Substitutions in a minibinder against a Nitrososphaerota protein

The target was the formylmethanofuran dehydrogenase subunit E domain-containing protein from Nitrososphaerota.

Target sequence: MYESALDKILEEASILHSHVGPFLALGVKAGLRAIEVLGYEPFKMRAKLILTEKRVPYTCFADGVQFITGCTLGKGNIEIVEGSGFKAVFVLKPKVLELKVRSEVLDELENCKSGLEAEARRIMKASLYEFFEEKLLLE

Starting binder sequence: PSEAELKQAARDPYNVVKRVLLELFDIFEERAKGKSKAEQLRIFEQVMEELWAKNKPDFLKAYKAYQPQLTDQDVKNLVFGAFMRLYEILYMRQ

Structure prediction before any mutation:
Amino acid sequence: MYESALDKILEEASILHSHVGPFLALGVKAGLRAIEVLGYEPFKMRAKLILTEKRVPYTCFADGVQFITGCTLGKGNIEIVEGSGFKAVFVLKPKVLELKVRSEVLDELENCKSGLEAEARRIMKASLYEFFEEKLLLE
Amino acid sequence: PSEAELKQAARDPYNVVKRVLLELFDIFEERAKGKSKAEQLRIFEQVMEELWAKNKPDFLKAYKAYQPQLTDQDVKNLVFGAFMRLYEILYMRQ
């Protein structure tokens, strides 16, 4: 059932996004981690996403984060910028959670030309630490 | 994945959350068959309480190892908040 629950969560995210792909899955996974660590606070949590480029497929990450966390452009509690690295920074004072996508993961996904839905489903099931470096700060 | 990444994954303090979440949805779906939406929510809340009671030491250990400042109630609030968000996604939007 819960391989299917993780698949179902990804499919619900894809209703917003209109496609199932690896960057959507990474965004859902980052968002799930944020609510596990900081709490589900869709009006108080803020997210800042730093992407290497603000274009598809990288911006699909943002759809996954918005879907799970409720940090959305419409509420003004998410910011999406270009910058060095590829990471999500979640703030729910006094906690700050940083999830940085490992550079080798980005390289592999940029070169992935087929099986994108299968890779997205694998990402949902695999360890967070395969894809992300995680830092938690208390300020 | 590398051997170092596999070892890190085995030590993730939130492995208990994933395990209990999977058990929660298995139990919920069995008990909720044929029930109204209102009854399904009540059942989900009941199963959350049962699994919290069953797994409380594991939850407290995992969460407090990563965030030592949390009270027992803080841990419960984090766990229930996450489970309720996933319930909303999977069952309340239909």

All structures and effects on binding described here were computed, not measured.

In trial 1, p.Asp26Glu and p.Leu78Glu were predicted to make little difference to binding, and the starting binder remained the template, the best design so far. In the binder's first helix, the longer Glu26 rested against target Met1, which aspartate had only grazed. In the third helix, Glu78 exchanged leucine's contact with target Leu38 for a salt bridge to target Lys95. The new interactions may have offset the losses, which included the hydrogen bond from binder Tyr66 to target Glu134.

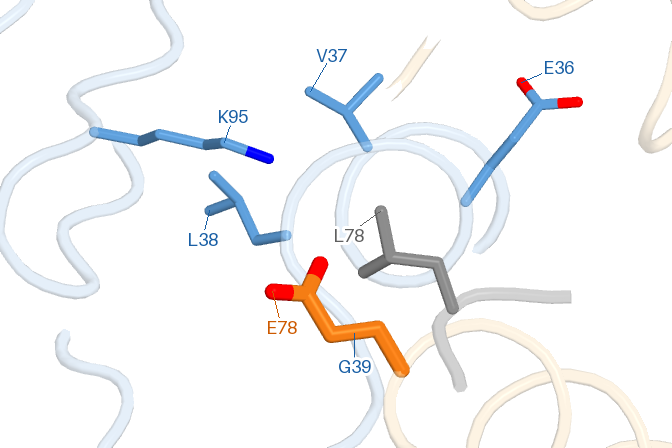
Binder p.Leu78Glu is shown near target Leu38 and Lys95, with the old side chain gray, the new one orange and target residues blue. Dashes in these pictures mark polar contacts in a single prediction; the text goes by what most predictions agree on, which may be fewer bonds.

With p.Val17Arg and p.Tyr66Met present in trial 2, the binder's hold was expected to stay about the same, and neither was kept. Arg17, in the first helix, preserved valine's contact with target Glu36 and added a salt bridge to it, but brought a positive charge near target Arg33. Met66, in the second helix, covered target Val37, Glu134 and Leu136 as tyrosine had, without the hydrogen bond to Glu134. Favorable and unfavorable changes may again have balanced.

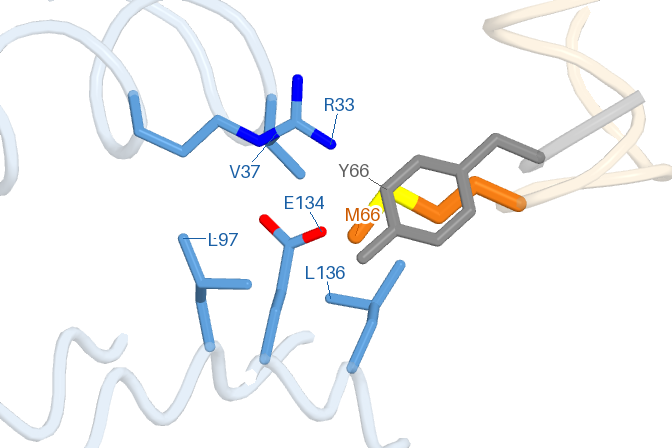
Binder p.Tyr66Met is shown with target Val37, Glu134 and Leu136.

When p.Ile89Tyr was put into the binder in trial 3, predicted affinity fell sharply, and the template stood. Ile89, in the third helix, had lain against target Glu12 and Phe67. The variant could not be placed reliably on the target, so its contacts were unknown. A large aromatic ring may not have fitted the space that isoleucine occupied.

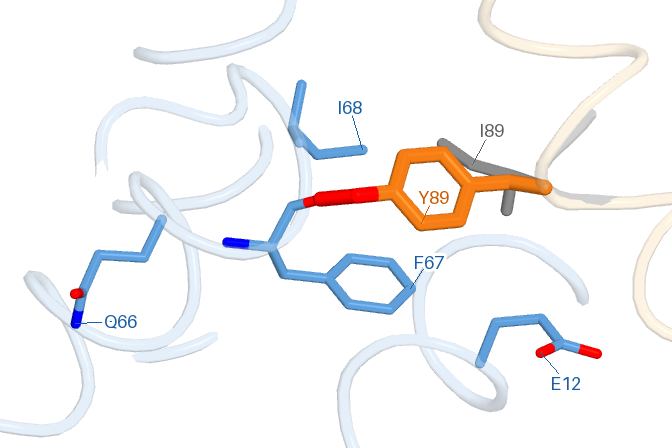
Binder p.Ile89Tyr is shown with target Glu12 and Phe67.

In trial 4, the p.Gln69Tyr variant's affinity was estimated to be higher than that of the template. Gln69, in the loop between the binder's second and third helices, had hardly reached target Lys95 and Leu138, whereas tyrosine lay against both strand residues. Its broad ring plausibly suited the leucine and the hydrocarbon stem of the lysine. A salt bridge also appeared between binder Arg93 and target Glu12. This variant became the template.

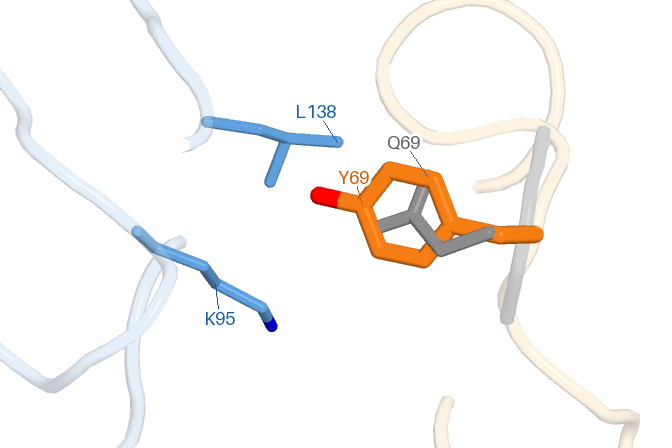
Binder p.Gln69Tyr is shown with target Lys95 and Leu138.

In trial 5, p.Glu23Gln and p.Arg85Val were predicted to impair binding severely and were dropped. Binder position 23, in the first helix, had no lasting target contact in either form. Arg85, in the third helix, had rested on target Ile35 and Tyr40 and formed hydrogen bonds to Tyr40 and the backbone of target Phe67 and Ile68. Valine retained the packing but none of those bonds. This was the likelier source of the loss, although the two substitutions were not separated.

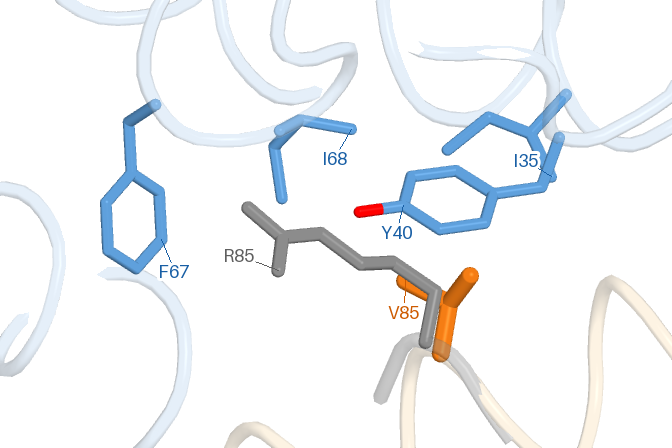
Binder p.Arg85Val is shown with target Ile35, Tyr40, Phe67 and Ile68.

With p.Lys18Phe present in trial 6, the modelled hold on the target loosened, and lysine was retained. Both side chains touched target Leu6 from the first helix, but phenylalanine could not replace lysine's hydrogen bond to the backbone of target Lys125. The salt bridge from binder Asp12 to target Arg33 also disappeared. A wholly nonpolar ring may have been a poor match for this partly polar site, even if no particular bond was essential.

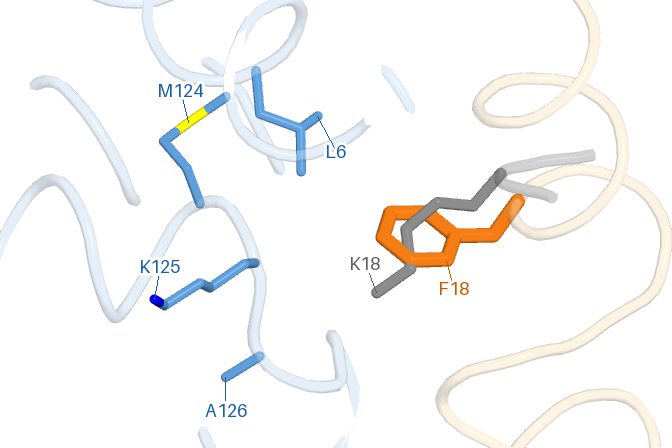
Binder p.Lys18Phe is shown with target Leu6 and Lys125.

When p.Arg85Asp was introduced in trial 7, computed affinity dropped steeply, and the template was unchanged. No dependable arrangement of the complex emerged. Arginine had donated hydrogen bonds to the backbone of target Phe67 and Ile68, whereas aspartate is short, negatively charged and unable to donate to carbonyl oxygens. Together with the valine variant, this suggested that binder position 85 needed both length and hydrogen-bond donors.

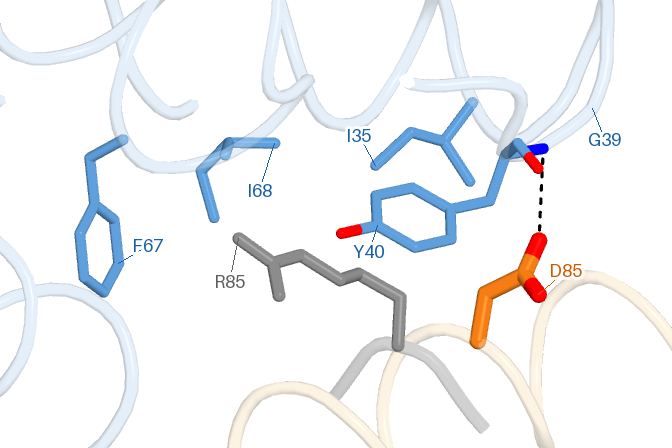
Binder p.Arg85Asp is shown with target Ile35, Tyr40, Phe67 and Ile68.

In trial 8, the affinity of the variant carrying p.Tyr14Phe and p.Lys18Arg was estimated to be close to that of the template, which was retained. In the first helix, Tyr14 had contacted target Leu32 and Glu36, while Phe14 lay against target Arg33, Glu36 and Val37. Arg18 reproduced lysine's contact with target Leu6 and its bond to the backbone of target Lys125, though near the like charge of target Lys29. Both substitutions largely conserved the side-chain chemistry, which probably explained the tolerance.

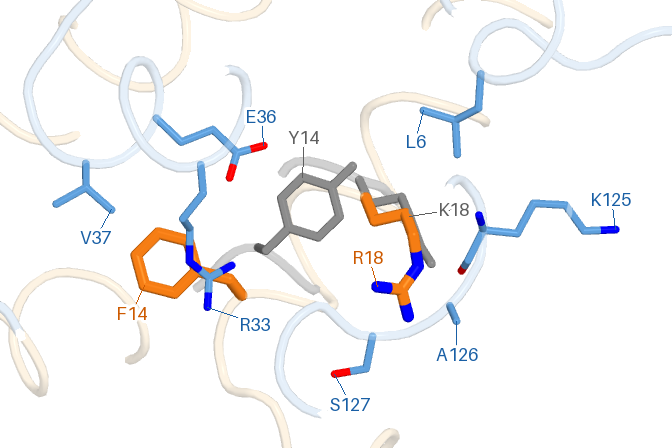
Binder p.Tyr14Phe and p.Lys18Arg are shown with target Leu6, Arg33, Glu36, Val37 and Lys125.

In trial 9, p.Asp26Phe probably made no difference to modelled binding and was not kept. Binder Asp26 had only brushed target Met1 and Tyr2, and phenylalanine settled against Tyr2. Added packing at the very end of the target chain may have been worth little, or may have been offset by the loss of the salt bridge from binder Asp12 to target Arg33.

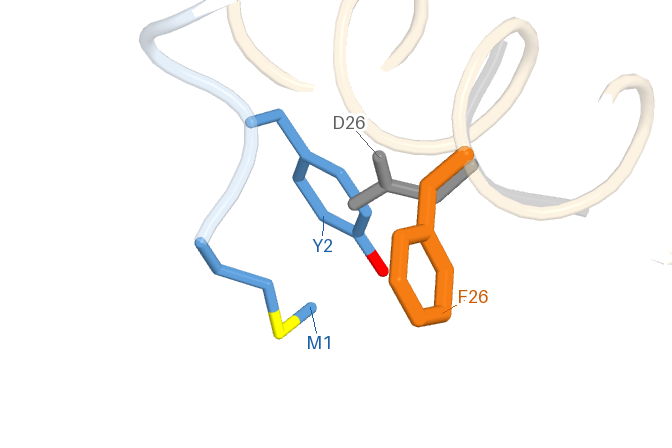
Binder p.Asp26Phe is shown with target Met1 and Tyr2.

With p.Lys18His and p.Leu86Val present in trial 10, the predicted hold remained about level, and the template stayed. Binder His18 touched target Leu6 and Lys125 but lacked lysine's hydrogen bond to the Lys125 backbone, suggesting that this bond was dispensable. In the third helix, the smaller Val86 kept leucine's contact with target Ile9 and gave up target Leu32. Opposing effects of the two substitutions could not be excluded.

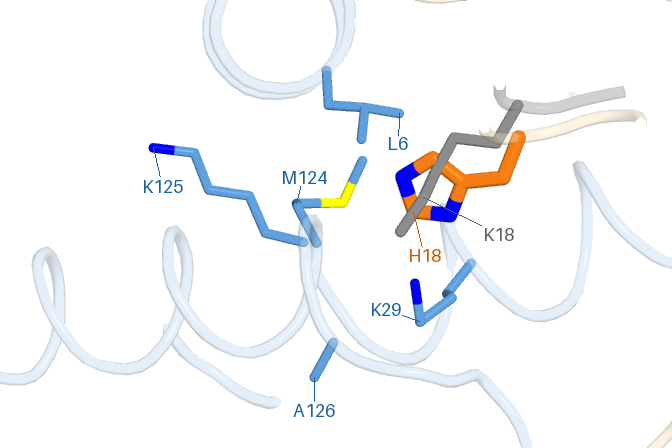
Binder p.Lys18His is shown with target Leu6 and Lys125.

When p.Leu78Lys was put into the binder in trial 11, predicted affinity held, and leucine was retained. Lysine replaced packing against target Leu38 with a hydrogen bond to that residue's backbone, and the binder shifted on the target. Binder Gln67 lost its contacts with target Val37 and Leu136, while binder Glu5 gained contacts with target Tyr129 and Glu130. Position 78 had now accepted either charge, so it appeared not to require a hydrophobic side chain.

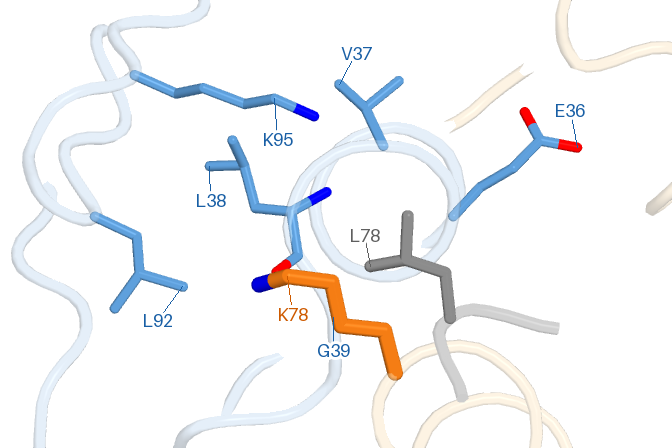
Binder p.Leu78Lys is shown with target Val37, Leu38 and Lys95.

In trial 12, the variant with p.Tyr14Asp and p.Leu86Val had a higher estimated affinity than the template, and both substitutions were carried forward. Binder Asp14 made no persistent target contact, where tyrosine had met target Leu32 and Glu36. Val86 again kept only target Ile9, and binder Asp12 lost its salt bridge to target Arg33. These lost contacts did not explain the gain. Val86 had brought no improvement alongside His18, but neither it nor Asp14 had been introduced alone, so the credit belonged to the pair.

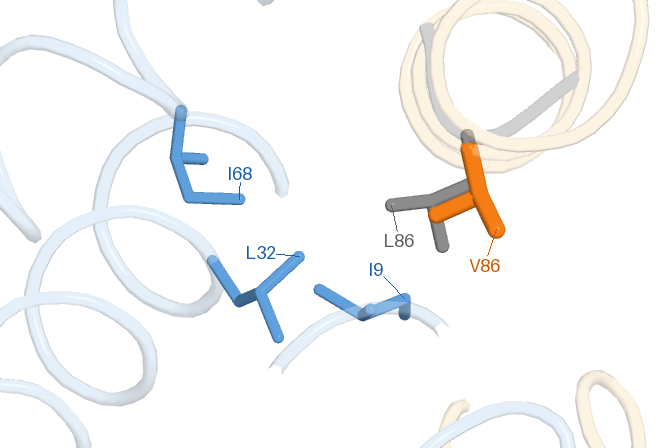
Binder p.Leu86Val is shown with target Ile9, Leu32 and Ile68.

In trial 13, p.Leu21Ile was predicted to impair binding and was discarded. In the first helix, Leu21 had made glancing contact with target Leu6, and isoleucine instead skimmed target Ala5. Binder Ala82 lost contact with target Ile35, although binder Leu22 reached target Ala5 and binder Glu88 gained a hydrogen bond to target Tyr40. Isoleucine branches closer to the backbone than leucine and may have altered how the helices sat, but the contacts gave no clear cause.

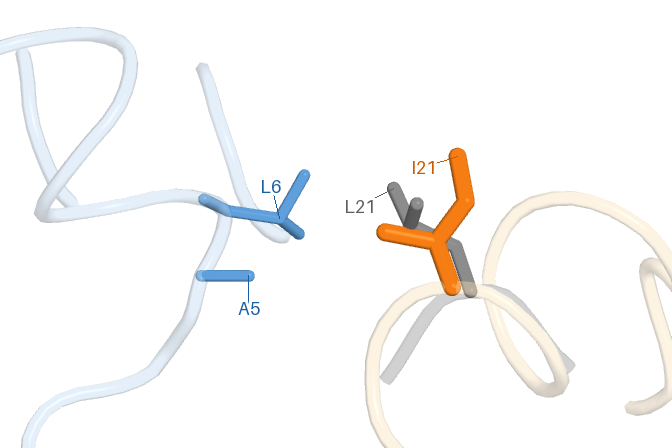
Binder p.Leu21Ile is shown with target Ala5 and Leu6.

With p.Tyr69Gln present in trial 14, the binder's hold was expected to change little, and tyrosine stayed in the template. The restored glutamine lost the ring's packing against target Lys95 and Leu138, keeping only a faint contact with Leu138. The advantage seen in trial 4 was therefore not evident in this background, and it may have depended on the rest of the binder.

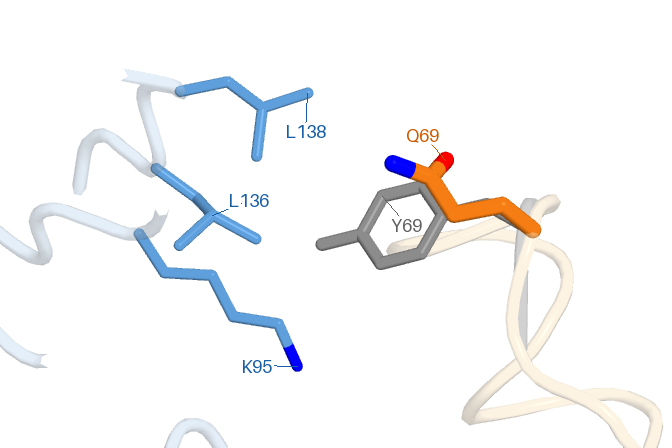
Binder p.Tyr69Gln is shown with target Lys95, Leu136 and Leu138.

When p.Pro13Ser was introduced in trial 15, predicted affinity rose, and the variant became the template. Pro13, in the first helix, had made no stable target contact, whereas serine formed a hydrogen bond to target Arg33. The backbone of binder Ala10 gained hydrogen bonds to target Arg33 and Tyr129, and binder Asp14 came to rest against Arg33. Binder Lys18 left target Leu6 and Lys125 and now paired with target Glu36. Proline lacks the amide hydrogen used in helical bonding, so its removal may have helped this stretch settle against the target, in addition to any benefit from the serine hydroxyl.

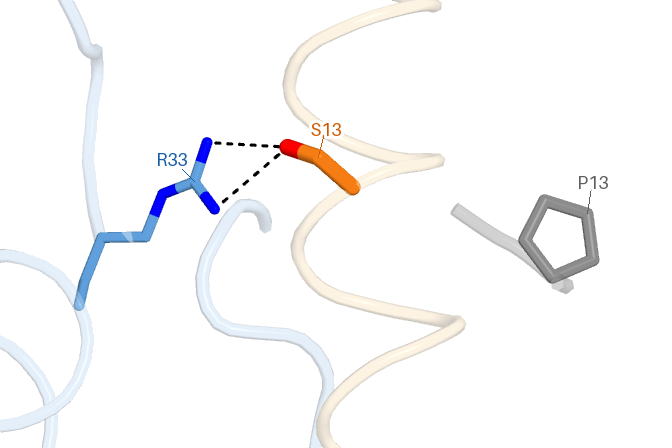
Binder p.Pro13Ser is shown with target Arg33, with the old binder superimposed on the new pose.

In trial 16, the p.Arg11Lys variant's affinity was estimated to be close to that of the template, and arginine was retained. Both side chains lay against target Tyr129 from the first helix. Lysine avoided arginine's close approach to the positive charge of target Arg102, but that repulsion had apparently cost little.

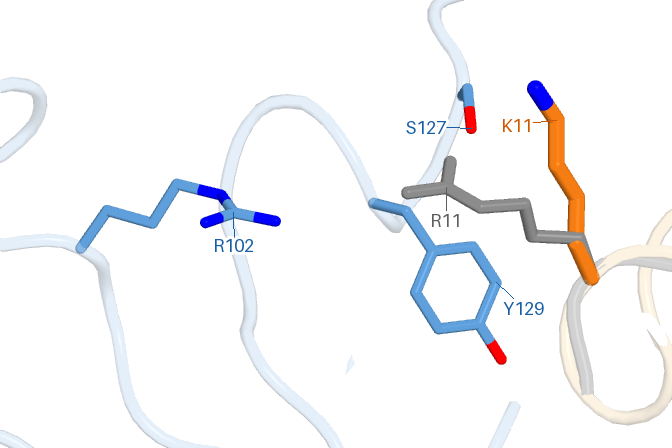
Binder p.Arg11Lys is shown with target Arg102 and Tyr129.

In trial 17, p.Asp14Glu probably made no difference to computed binding and was not adopted. Glutamate kept the contact with target Arg33, extended to target Leu128 and Tyr129, and no longer sat near the negative charge of target Glu36. Meanwhile, binder Lys18 gave up its salt bridge to Glu36 and returned to target Leu6 and Lys125, close to the like charge of target Lys29. The rearrangement seemed to exchange interactions of similar value.

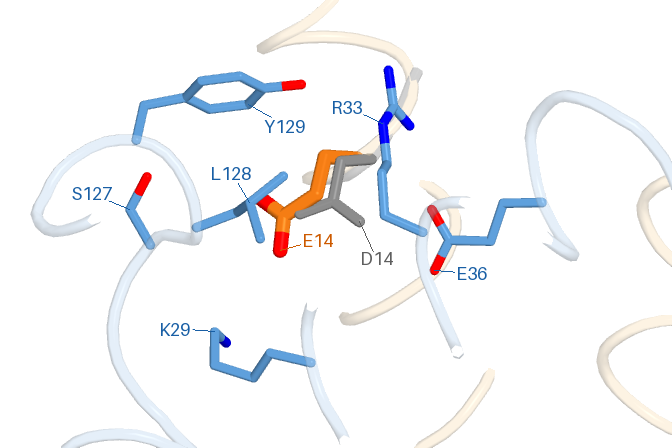
Binder p.Asp14Glu is shown with target Arg33, Glu36, Leu128 and Tyr129.

With p.Ala10His present in trial 18, the predicted hold loosened greatly, and alanine was retained. Histidine preserved the packing and backbone hydrogen bond with target Tyr129 and added contact with target Glu134, but the backbone bond to target Arg33 was lost. Binder Asp14 also parted from Arg33, and binder Lys18 lost its salt bridge to target Glu36. That bridge had been lost without penalty in trial 17, so the likelier cause was that the bulkier side chain kept the first helix from seating closely against Arg33.

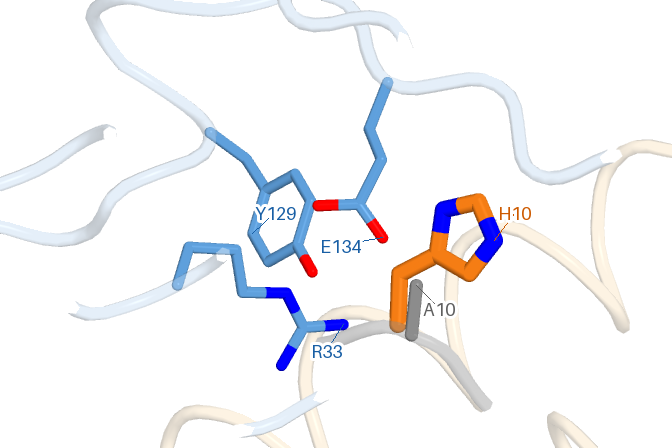
Binder p.Ala10His is shown with target Arg33, Tyr129 and Glu134.

When p.Asp14Tyr and p.Lys18Gln were put into the binder in trial 19, modelled affinity held, and neither was kept. Tyr14 maintained contact with target Arg33, spread across target Ser127, Leu128 and Tyr129, and formed hydrogen bonds to target Lys29 and the Leu128 backbone. Gln18 lost lysine's contact with target Leu32 and its salt bridge to target Glu36, and scarcely reached target Leu6 and Lys29. Gains at one position may have cancelled losses at the other, or both may have mattered little.

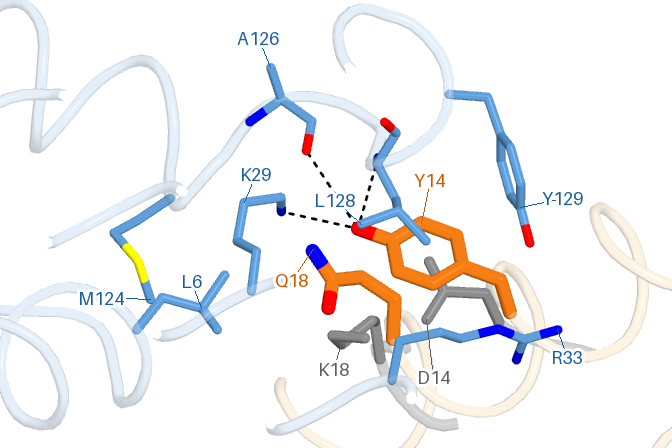
Binder p.Asp14Tyr and p.Lys18Gln are shown with target Leu6, Lys29, Arg33, Leu128 and Tyr129.

The best design overall was the variant from trial 15, which differed from the start by p.Pro13Ser, p.Tyr14Asp, p.Gln69Tyr and p.Leu86Val. Its predicted binding was far better than that of the starting binder, and its interface was modelled with confidence.

Final binder sequence: PSEAELKQAARDSDNVVKRVLLELFDIFEERAKGKSKAEQLRIFEQVMEELWAKNKPDFLKAYKAYQPYLTDQDVKNLVFGAFMRVYEILYMRQ

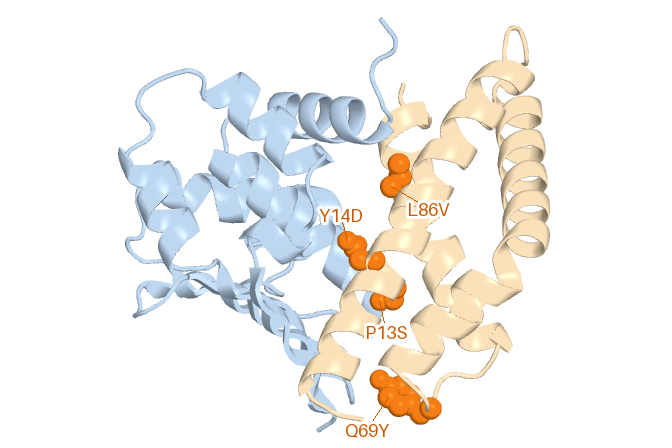
The whole final complex is shown with the target pale blue, the binder pale orange and the side chains that differ from the start as orange spheres.

Taken together, the predictions favored a binder anchored through its first and third helices. In the third, they favored arginine at position 85, a long hydrogen-bond donor reaching target Tyr40 and the backbone of Phe67 and Ile68, and an aliphatic isoleucine at position 89 against target Glu12 and Phe67. Valine at position 86 was sufficient against target Ile9. In the first helix, they favored a small alanine at position 10 and serine at position 13, both engaging target Arg33, along with leucine at position 21. Tyrosine at loop position 69, over target Lys95 and Leu138, helped in one background but was dispensable in another, and Asp14 was favored only as part of a pair with Val86.

Binder positions 11, 14, 17, 26, 66 and 78 tolerated substitution, often tested in pairs, and extra contacts there did not reliably raise predicted affinity. Position 18 accepted several polar or positively charged side chains, each alongside a second substitution. The predictions disfavored phenylalanine at position 18 and isoleucine at position 21, and weighed most heavily against bulky rings at positions 10 and 89 and short nonpolar or acidic replacements for binder Arg85.